# Reshaping a nanobody against a DM2 domain-containing protein

The nanobody covers a surface made largely of loops, with parts of helices and strands, on a DM2 domain-containing protein from flowering plants (Mesangiospermae). The patch mixes acidic side chains and asparagines with a few nonpolar residues.

Target sequence: MLSSGSIKPAQKERKPKKEREASDESPRKGKRQKGSTGFLAPLQLSDALMKFIGTGETELPRSDVVKRIWDYIKENNLQDPADKRNIICDEKLKELFEVDYFTGFTVSKLLTAHFIKMK

Starting nanobody: QVQLVESGGGLVQAGGSLRLSCAASGFTSSYYIMYWYRQAPGKEREWVAAILSNGSYIRYADSVKGRFTISRDNAKNTVYLQMNSLKPEDTAVYYCNVKLNSGSETGLSYWGQGTQVTVSA

Structure prediction before any mutation:
Amino acid sequence: MLSSGSIKPAQKERKPKKEREASDESPRKGKRQKGSTGFLAPLQLSDALMKFIGTGETELPRSDVVKRIWDYIKENNLQDPADKRNIICDEKLKELFEVDYFTGFTVSKLLTAHFIKMK
Amino acid sequence: QVQLVESGGGLVQAGGSLRLSCAASGFTSSYYIMYWYRQAPGKEREWVAAILSNGSYIRYADSVKGRFTISRDNAKNTVYLQMNSLKPEDTAVYYCNVKLNSGSETGLSYWGQGTQVTVSA
Repeated sequence: MLSSGSIKPAQKERKPKKEREASDESPRKGKRQKGSTGFLAPLQLSDALMKFIGTGETELPRSDVVKRIWDYIKENNLQDPADKRNIICDEKLKELFEVDYFTGFTVSKLLTAHFIKMK
Repeated sequence: QVQLVESGGGLVQAGGSLRLSCAASGFTSSYYIMYWYRQAPGKEREWVAAILSNGSYIRYADSVKGRFTISRDNAKNTVYLQMNSLKPEDTAVYYCNVKLNSGSETGLSYWGQGTQVTVSA
């Protein structure tokens, strides 16, 4: 089991700021698990997450995955037009998160099970 | 080739009821969201109600909550809007809209031509 966790500066190196990230309930609580993991440190992906992403990476930083999930949501028009905080899953996203819908601020919580940690 | 046909509109007195239908065809997915929208003269189109085809997500605009009920008949790919306790403010053209959520059709969206609802005082 490989872990690519490391302590990274806060989210200063992230992609251009998108307000989608501001609706996430976990803005900068990024480093928990280990002495060297941060929001930007690569972590091992679950099989389901690797299948969802489909590009072959076995490790990615949480920040990259969060951005890819939101890019997917917007590209596929999965936000409820009546309340854009609500995301209605398509079949692919439902397979990953195992819910029919969720609120956008819970994306990081839903992803927690999909990052495999090493000691 | 996707078609949405609304029906059931008409003229009704305040306090009355109407039931709108939206019959959908031309797509293969059984997983989609149906929406009802409405547009009054001189106003922007506004969302009214939503239903996910599996029934697990149903939502209403505050202005119609408790008076309107969205439902579905998946065997016919038809969605209904039961409108009770109608008010003159409900006068509008009502449109259905489908957003497909499966496979290569994911994200595609289609509109019907609308059905007129007129509520007289």

All structures and binding outcomes here are computed predictions, with nothing measured experimentally. Numbering runs sequentially along each chain, without an antibody scheme, and residues are the nanobody's unless marked as the target's. Each mutant is compared with its parent, the best design so far. CDR1, CDR2 and CDR3 are the nanobody's binding loops.

## 1. What does Arg59Trp do in CDR2?

Result: Computed binding drops sharply, and the parent stays. Arg59 only grazes target Asn86 and Tyr101, yet with tryptophan the model cannot place the nanobody reliably. The bulky ring may not fit, or the positive charge may matter near this acidic surface.

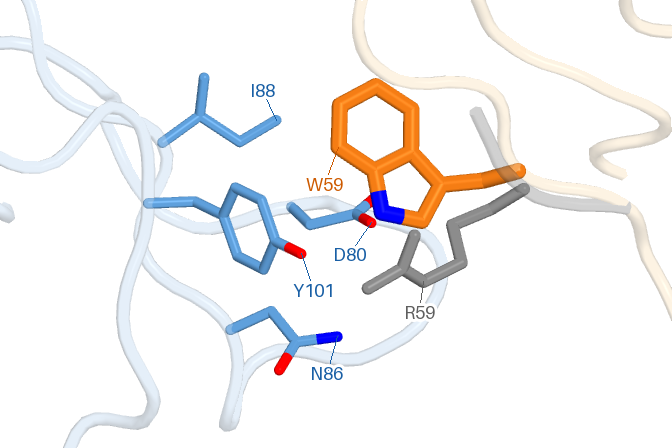
Arg59Trp on the parent's pose, with the old side chain gray, the new one orange, and target residues, including Asn86 and Tyr101, blue. These views use one predicted model apiece and draw its polar contacts as dashes; a bond that most other predictions lack is treated as absent in the text.

## 2. How does Tyr31Arg + Lys99Gln fare?

Result: The modelled interaction gets stronger, and both changes are kept. In CDR1, Arg31 retains tyrosine's hydrogen bond to the target Cys89 backbone and adds a salt bridge and a backbone hydrogen bond with target Asp100, despite lying near the positive target Lys94. In CDR3, Gln99 bonds to the backbones of target Asn76 and Asn77, where lysine reaches only the latter. Asn101 loses its bond to target Cys89. Either change could account for the gain.

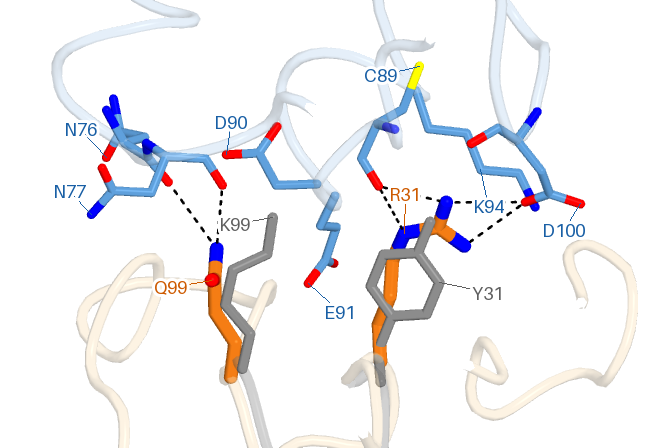
Tyr31Arg + Lys99Gln with target Asn76, Asn77, Cys89, Lys94 and Asp100.

## 3. What follows from Tyr57Phe + Arg59Ile in CDR2?

Result: This mutant is far less likely to bind, by the model, and is dropped. Tyr57 hydrogen-bonds to target Asp80 and rests against target Asn86, Ile88 and Tyr101. Phenylalanine lacks its hydroxyl, and isoleucine removes the charge at 59. No dependable pose emerges, and the two effects cannot be separated.

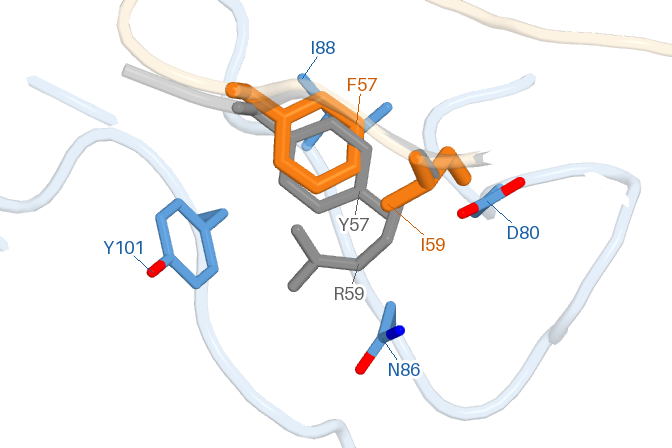
Tyr57Phe + Arg59Ile on the parent's pose, beside target Asp80, Asn86, Ile88 and Tyr101.

## 4. What about Tyr35Arg in CDR1?

Result: Computed binding goes up, so Arg35 joins the parent. Both side chains lie against target Pro81, and the pose shifts. That contact does not explain the gain, though added positive charge plausibly suits the acidic patch.

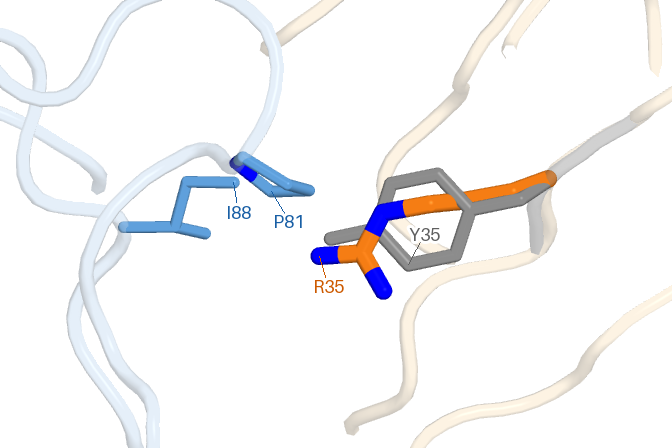
Tyr35Arg near target Pro81 and Ile88, with the parent overlaid on the new pose.

## 5. How does Thr106Ser affect CDR3?

Result: Predicted binding holds about level, and Thr106 stays. Serine, a methyl group smaller, only brushes target Asn76 and Asp90, where threonine packs. That packing appears to contribute little.

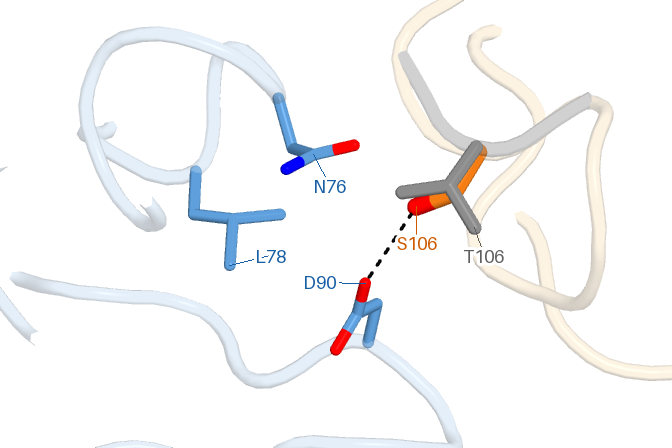
Thr106Ser with target Asn76, Leu78 and Asp90.

## 6. What happens with Gly107Asn + Leu108Tyr in CDR3?

Result: The modelled interaction gets much weaker, and neither change is kept. The Gly107 backbone hydrogen-bonds to target Asn77, while Leu108 has no lasting contact. The mutant's placement is uncertain. Glycine may allow a loop shape that asparagine disfavors, but the tyrosine could also contribute.

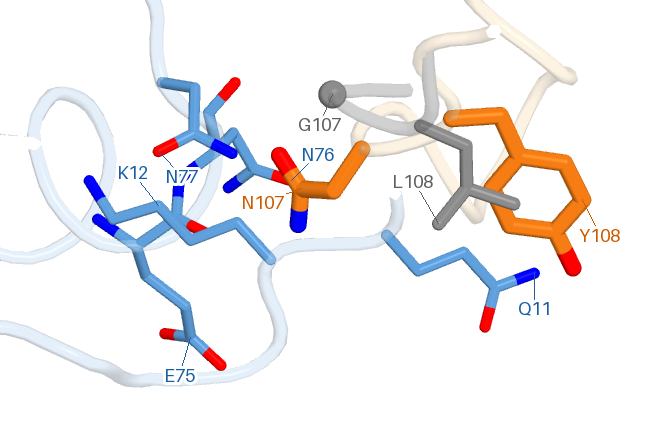
Gly107Asn + Leu108Tyr on the parent's pose, near target Glu75, Asn76 and Asn77.

## 7. What does Ser102Tyr + Gly107Asn do in CDR3?

Result: Computed binding falls steeply, leaving the parent in place. Ser102 touches target Glu91, whereas Tyr102, in a shifted pose, meets target Leu78 and Ile88 and bonds to the backbones of target Leu78 and Gln79. Positions 99 and 107 lose their bonds to target Asn77, and Arg31 and Asn101 leave target Asp90. Gly107Asn, shared with the previous mutant, is a suspect, though neither isolates it.

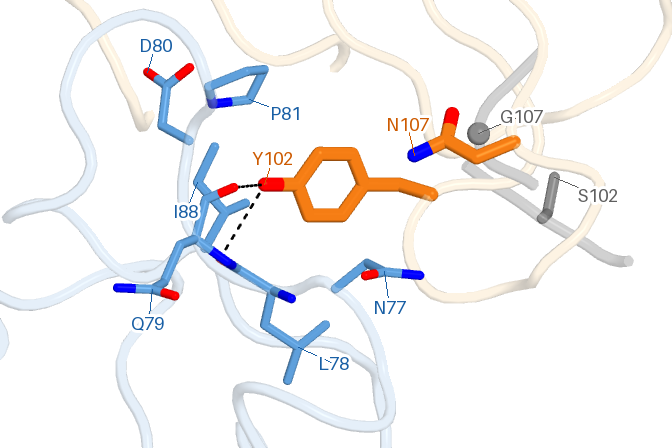
Ser102Tyr + Gly107Asn near target Asn77, Leu78 and Gln79, with the parent overlaid on the new pose.

## 8. How does Tyr57Leu fare in CDR2?

Result: By the model, binding becomes far less likely, so Tyr57 stays. Leucine is hydrophobic but offers neither a hydroxyl for target Asp80 nor a flat ring for target Ile88 and Tyr101. This may be why no convincing complex forms.

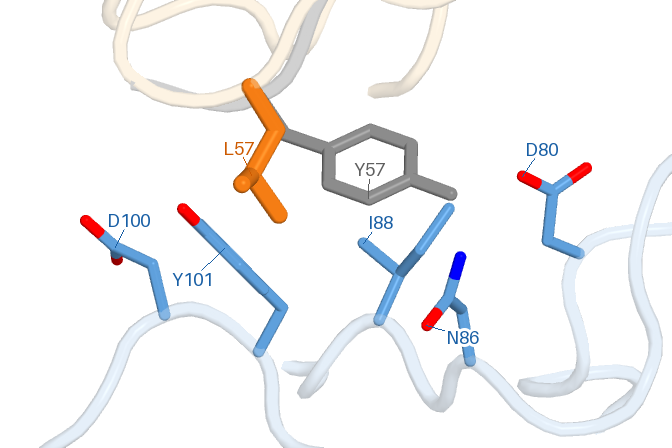
Tyr57Leu on the parent's pose, with target Asp80, Ile88 and Tyr101.

## 9. What comes of Asn101Leu in CDR3?

Result: The modelled interaction strengthens, making this mutant the parent. Like asparagine, leucine sits against target Asp90 and keeps a backbone-to-backbone hydrogen bond with target Glu91. The pose adjusts and Thr106 gains a hydrogen bond to target Asp90, so the benefit may lie in how the loop settles.

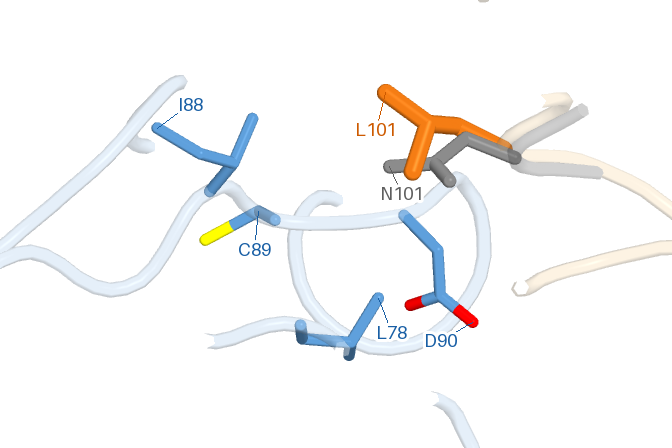
Asn101Leu with target Leu78, Ile88, Cys89 and Asp90.

## 10. What is the effect of Arg31Tyr + Thr106Ala?

Result: Computed binding goes down, and the parent stands. Tyr31 keeps the bond to target Cys89 but loses both links to target Asp100, while Ala106 leaves target Asn76 and Asp90. As the pose moves, Arg35 loses a salt bridge that it makes with target Asp80 in this parent. Lost charge pairing is a plausible cause.

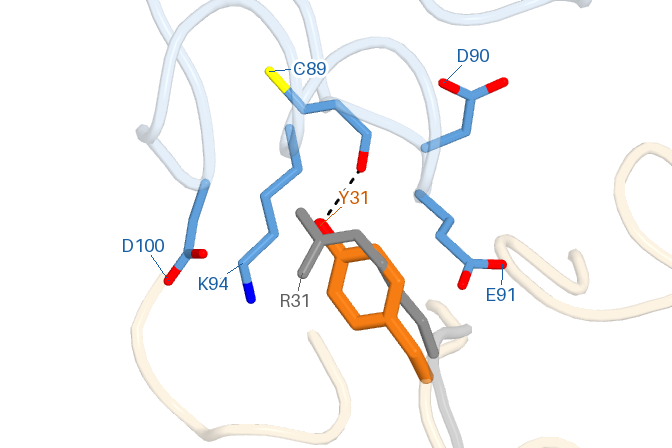
Arg31Tyr with target Cys89, Asp90, Lys94 and Asp100.

## 11. What about Thr106Ala + Leu108Glu in CDR3?

Result: The mutant is about as likely to bind as the parent, by the model, and is not adopted. Ala106 gives up threonine's contacts, while the Gly103 backbone gains a bond to target Glu91 in a shifted pose, perhaps compensating. Neither leucine nor glutamate at 108 consistently reaches the target.

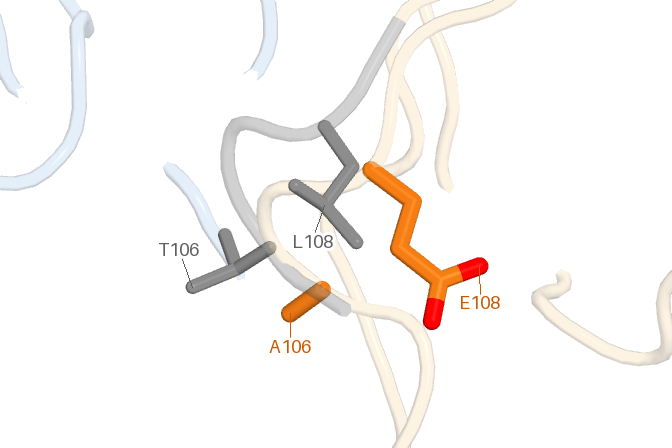
Thr106Ala + Leu108Glu with the parent overlaid on the new pose and no target residue close enough to draw.

## 12. What does Tyr57Arg do in CDR2?

Result: The modelled interaction weakens greatly, and the change is discarded. In this parent, Tyr57 hydrogen-bonds to both target Asp80 and Asn86. Arginine could in principle pair with the aspartate, but it yields no reliable pose, suggesting that charge cannot replace the ring's fit.

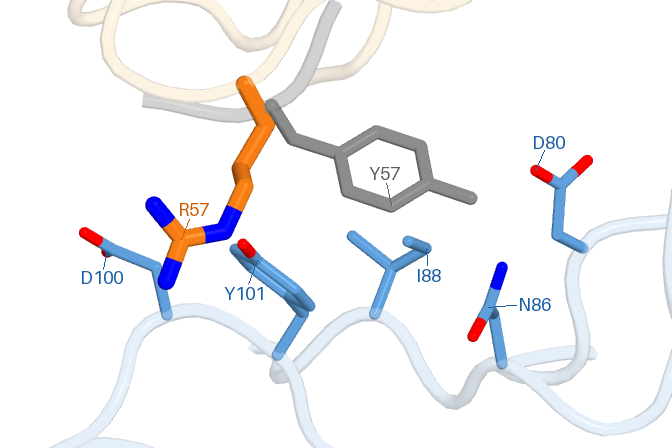
Tyr57Arg on the parent's pose, with target Asp80, Asn86, Ile88 and Tyr101.

## 13. How does Thr106Ala fare alone?

Result: Computed binding is essentially unchanged, and the parent remains. Contacts with target Asn76 and Asp90 again vanish as Gly103 bonds to target Glu91. This points to Arg31Tyr as the likely source of the loss in mutant 10.

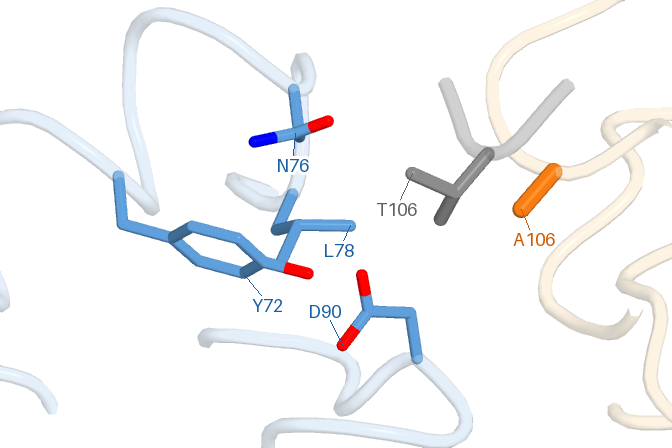
Thr106Ala with target Tyr72, Asn76, Leu78 and Asp90.

## 14. What happens with Tyr57Thr in CDR2?

Result: The model finds this mutant much less likely to bind, so tyrosine is retained. No trustworthy pose appears. Threonine has a hydroxyl but is probably too short to reach target Asp80 and Asn86 or to cover target Ile88 and Tyr101.

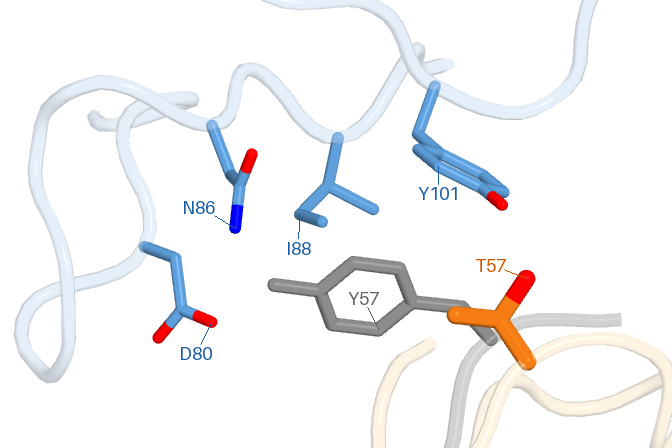
Tyr57Thr on the parent's pose, with target Asp80, Asn86, Ile88 and Tyr101.

## 15. What follows from Leu101Tyr in CDR3?

Result: Computed binding goes far down, and Leu101 stays. Tyrosine preserves leucine's contacts and also reaches target Leu78 and Ile88. The pose shifts, with Ser102 gaining a bond to target Glu91 and Thr106 losing its bond to target Asp90. These contacts do not explain so large a drop, though the ring may displace the loop.

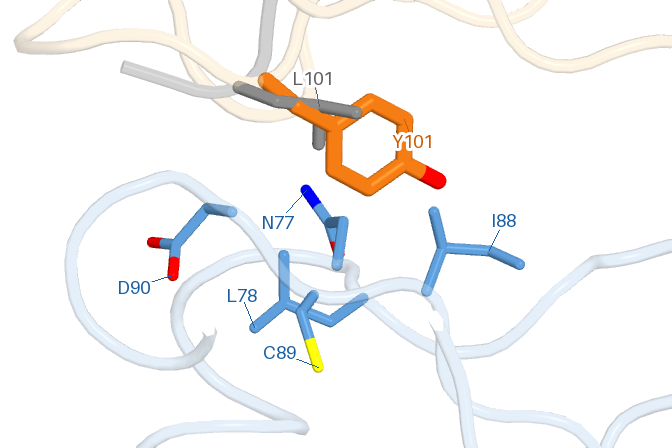
Leu101Tyr with target Leu78, Ile88 and Asp90.

## 16. What comes of Arg31Tyr + Thr106Ser?

Result: The modelled interaction gets weaker, and neither change is kept. In a shifted pose, Tyr31 again lacks arginine's links to target Asp100, and Ser106 only skims target Asp90. Since Thr106Ser alone is neutral in an earlier parent, losing Arg31 is the likelier cause.

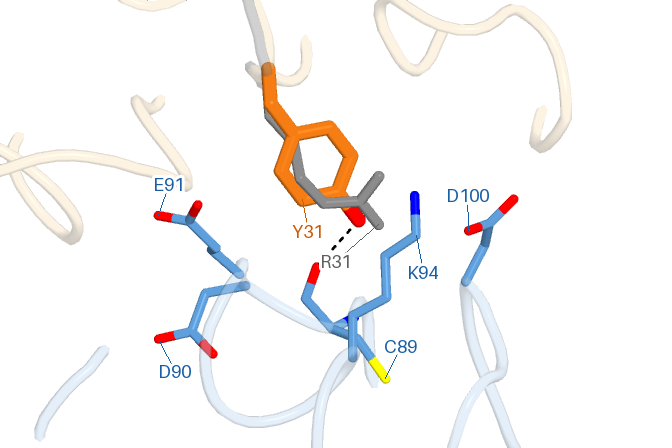
Arg31Tyr near target Cys89, Asp90 and Asp100, with the parent overlaid on the new pose.

## What does this target want from a binder?

The best design carries Tyr31Arg + Tyr35Arg + Lys99Gln + Asn101Leu. By the model, it is far more likely to bind than the starting nanobody, and its interface is confidently predicted.

Final nanobody: QVQLVESGGGLVQAGGSLRLSCAASGFTSSRYIMRWYRQAPGKEREWVAAILSNGSYIRYADSVKGRFTISRDNAKNTVYLQMNSLKPEDTAVYYCNVQLLSGSETGLSYWGQGTQVTVSA

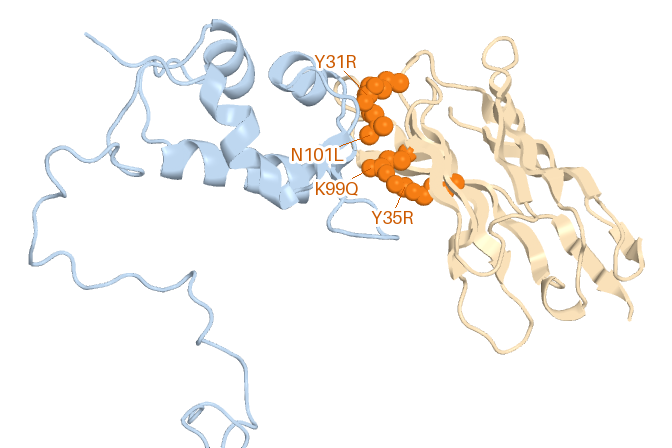
The final complex, with the target pale blue, the nanobody pale orange and side chains that differ from the start as orange spheres.

The predictions favor arginines at 31 and 35, paired with target Asp100 and Asp80, and tyrosine at 57, which combines ring packing with hydrogen bonds. In CDR3 they favor leucine at 101 over asparagine or tyrosine. Gln99 bonds to the target backbone, although its own benefit is not isolated. Among unchanged residues, Asn54 and Ser56 hydrogen-bond to target Asp100, while Ile33, Trp47 and Leu52 supply packing.

Position 106 tolerates serine or alanine. The predictions argue against replacing Tyr57, restoring Tyr31, or placing tryptophan at 59 or tyrosine at 101. More tentatively, they favor keeping glycine at 107.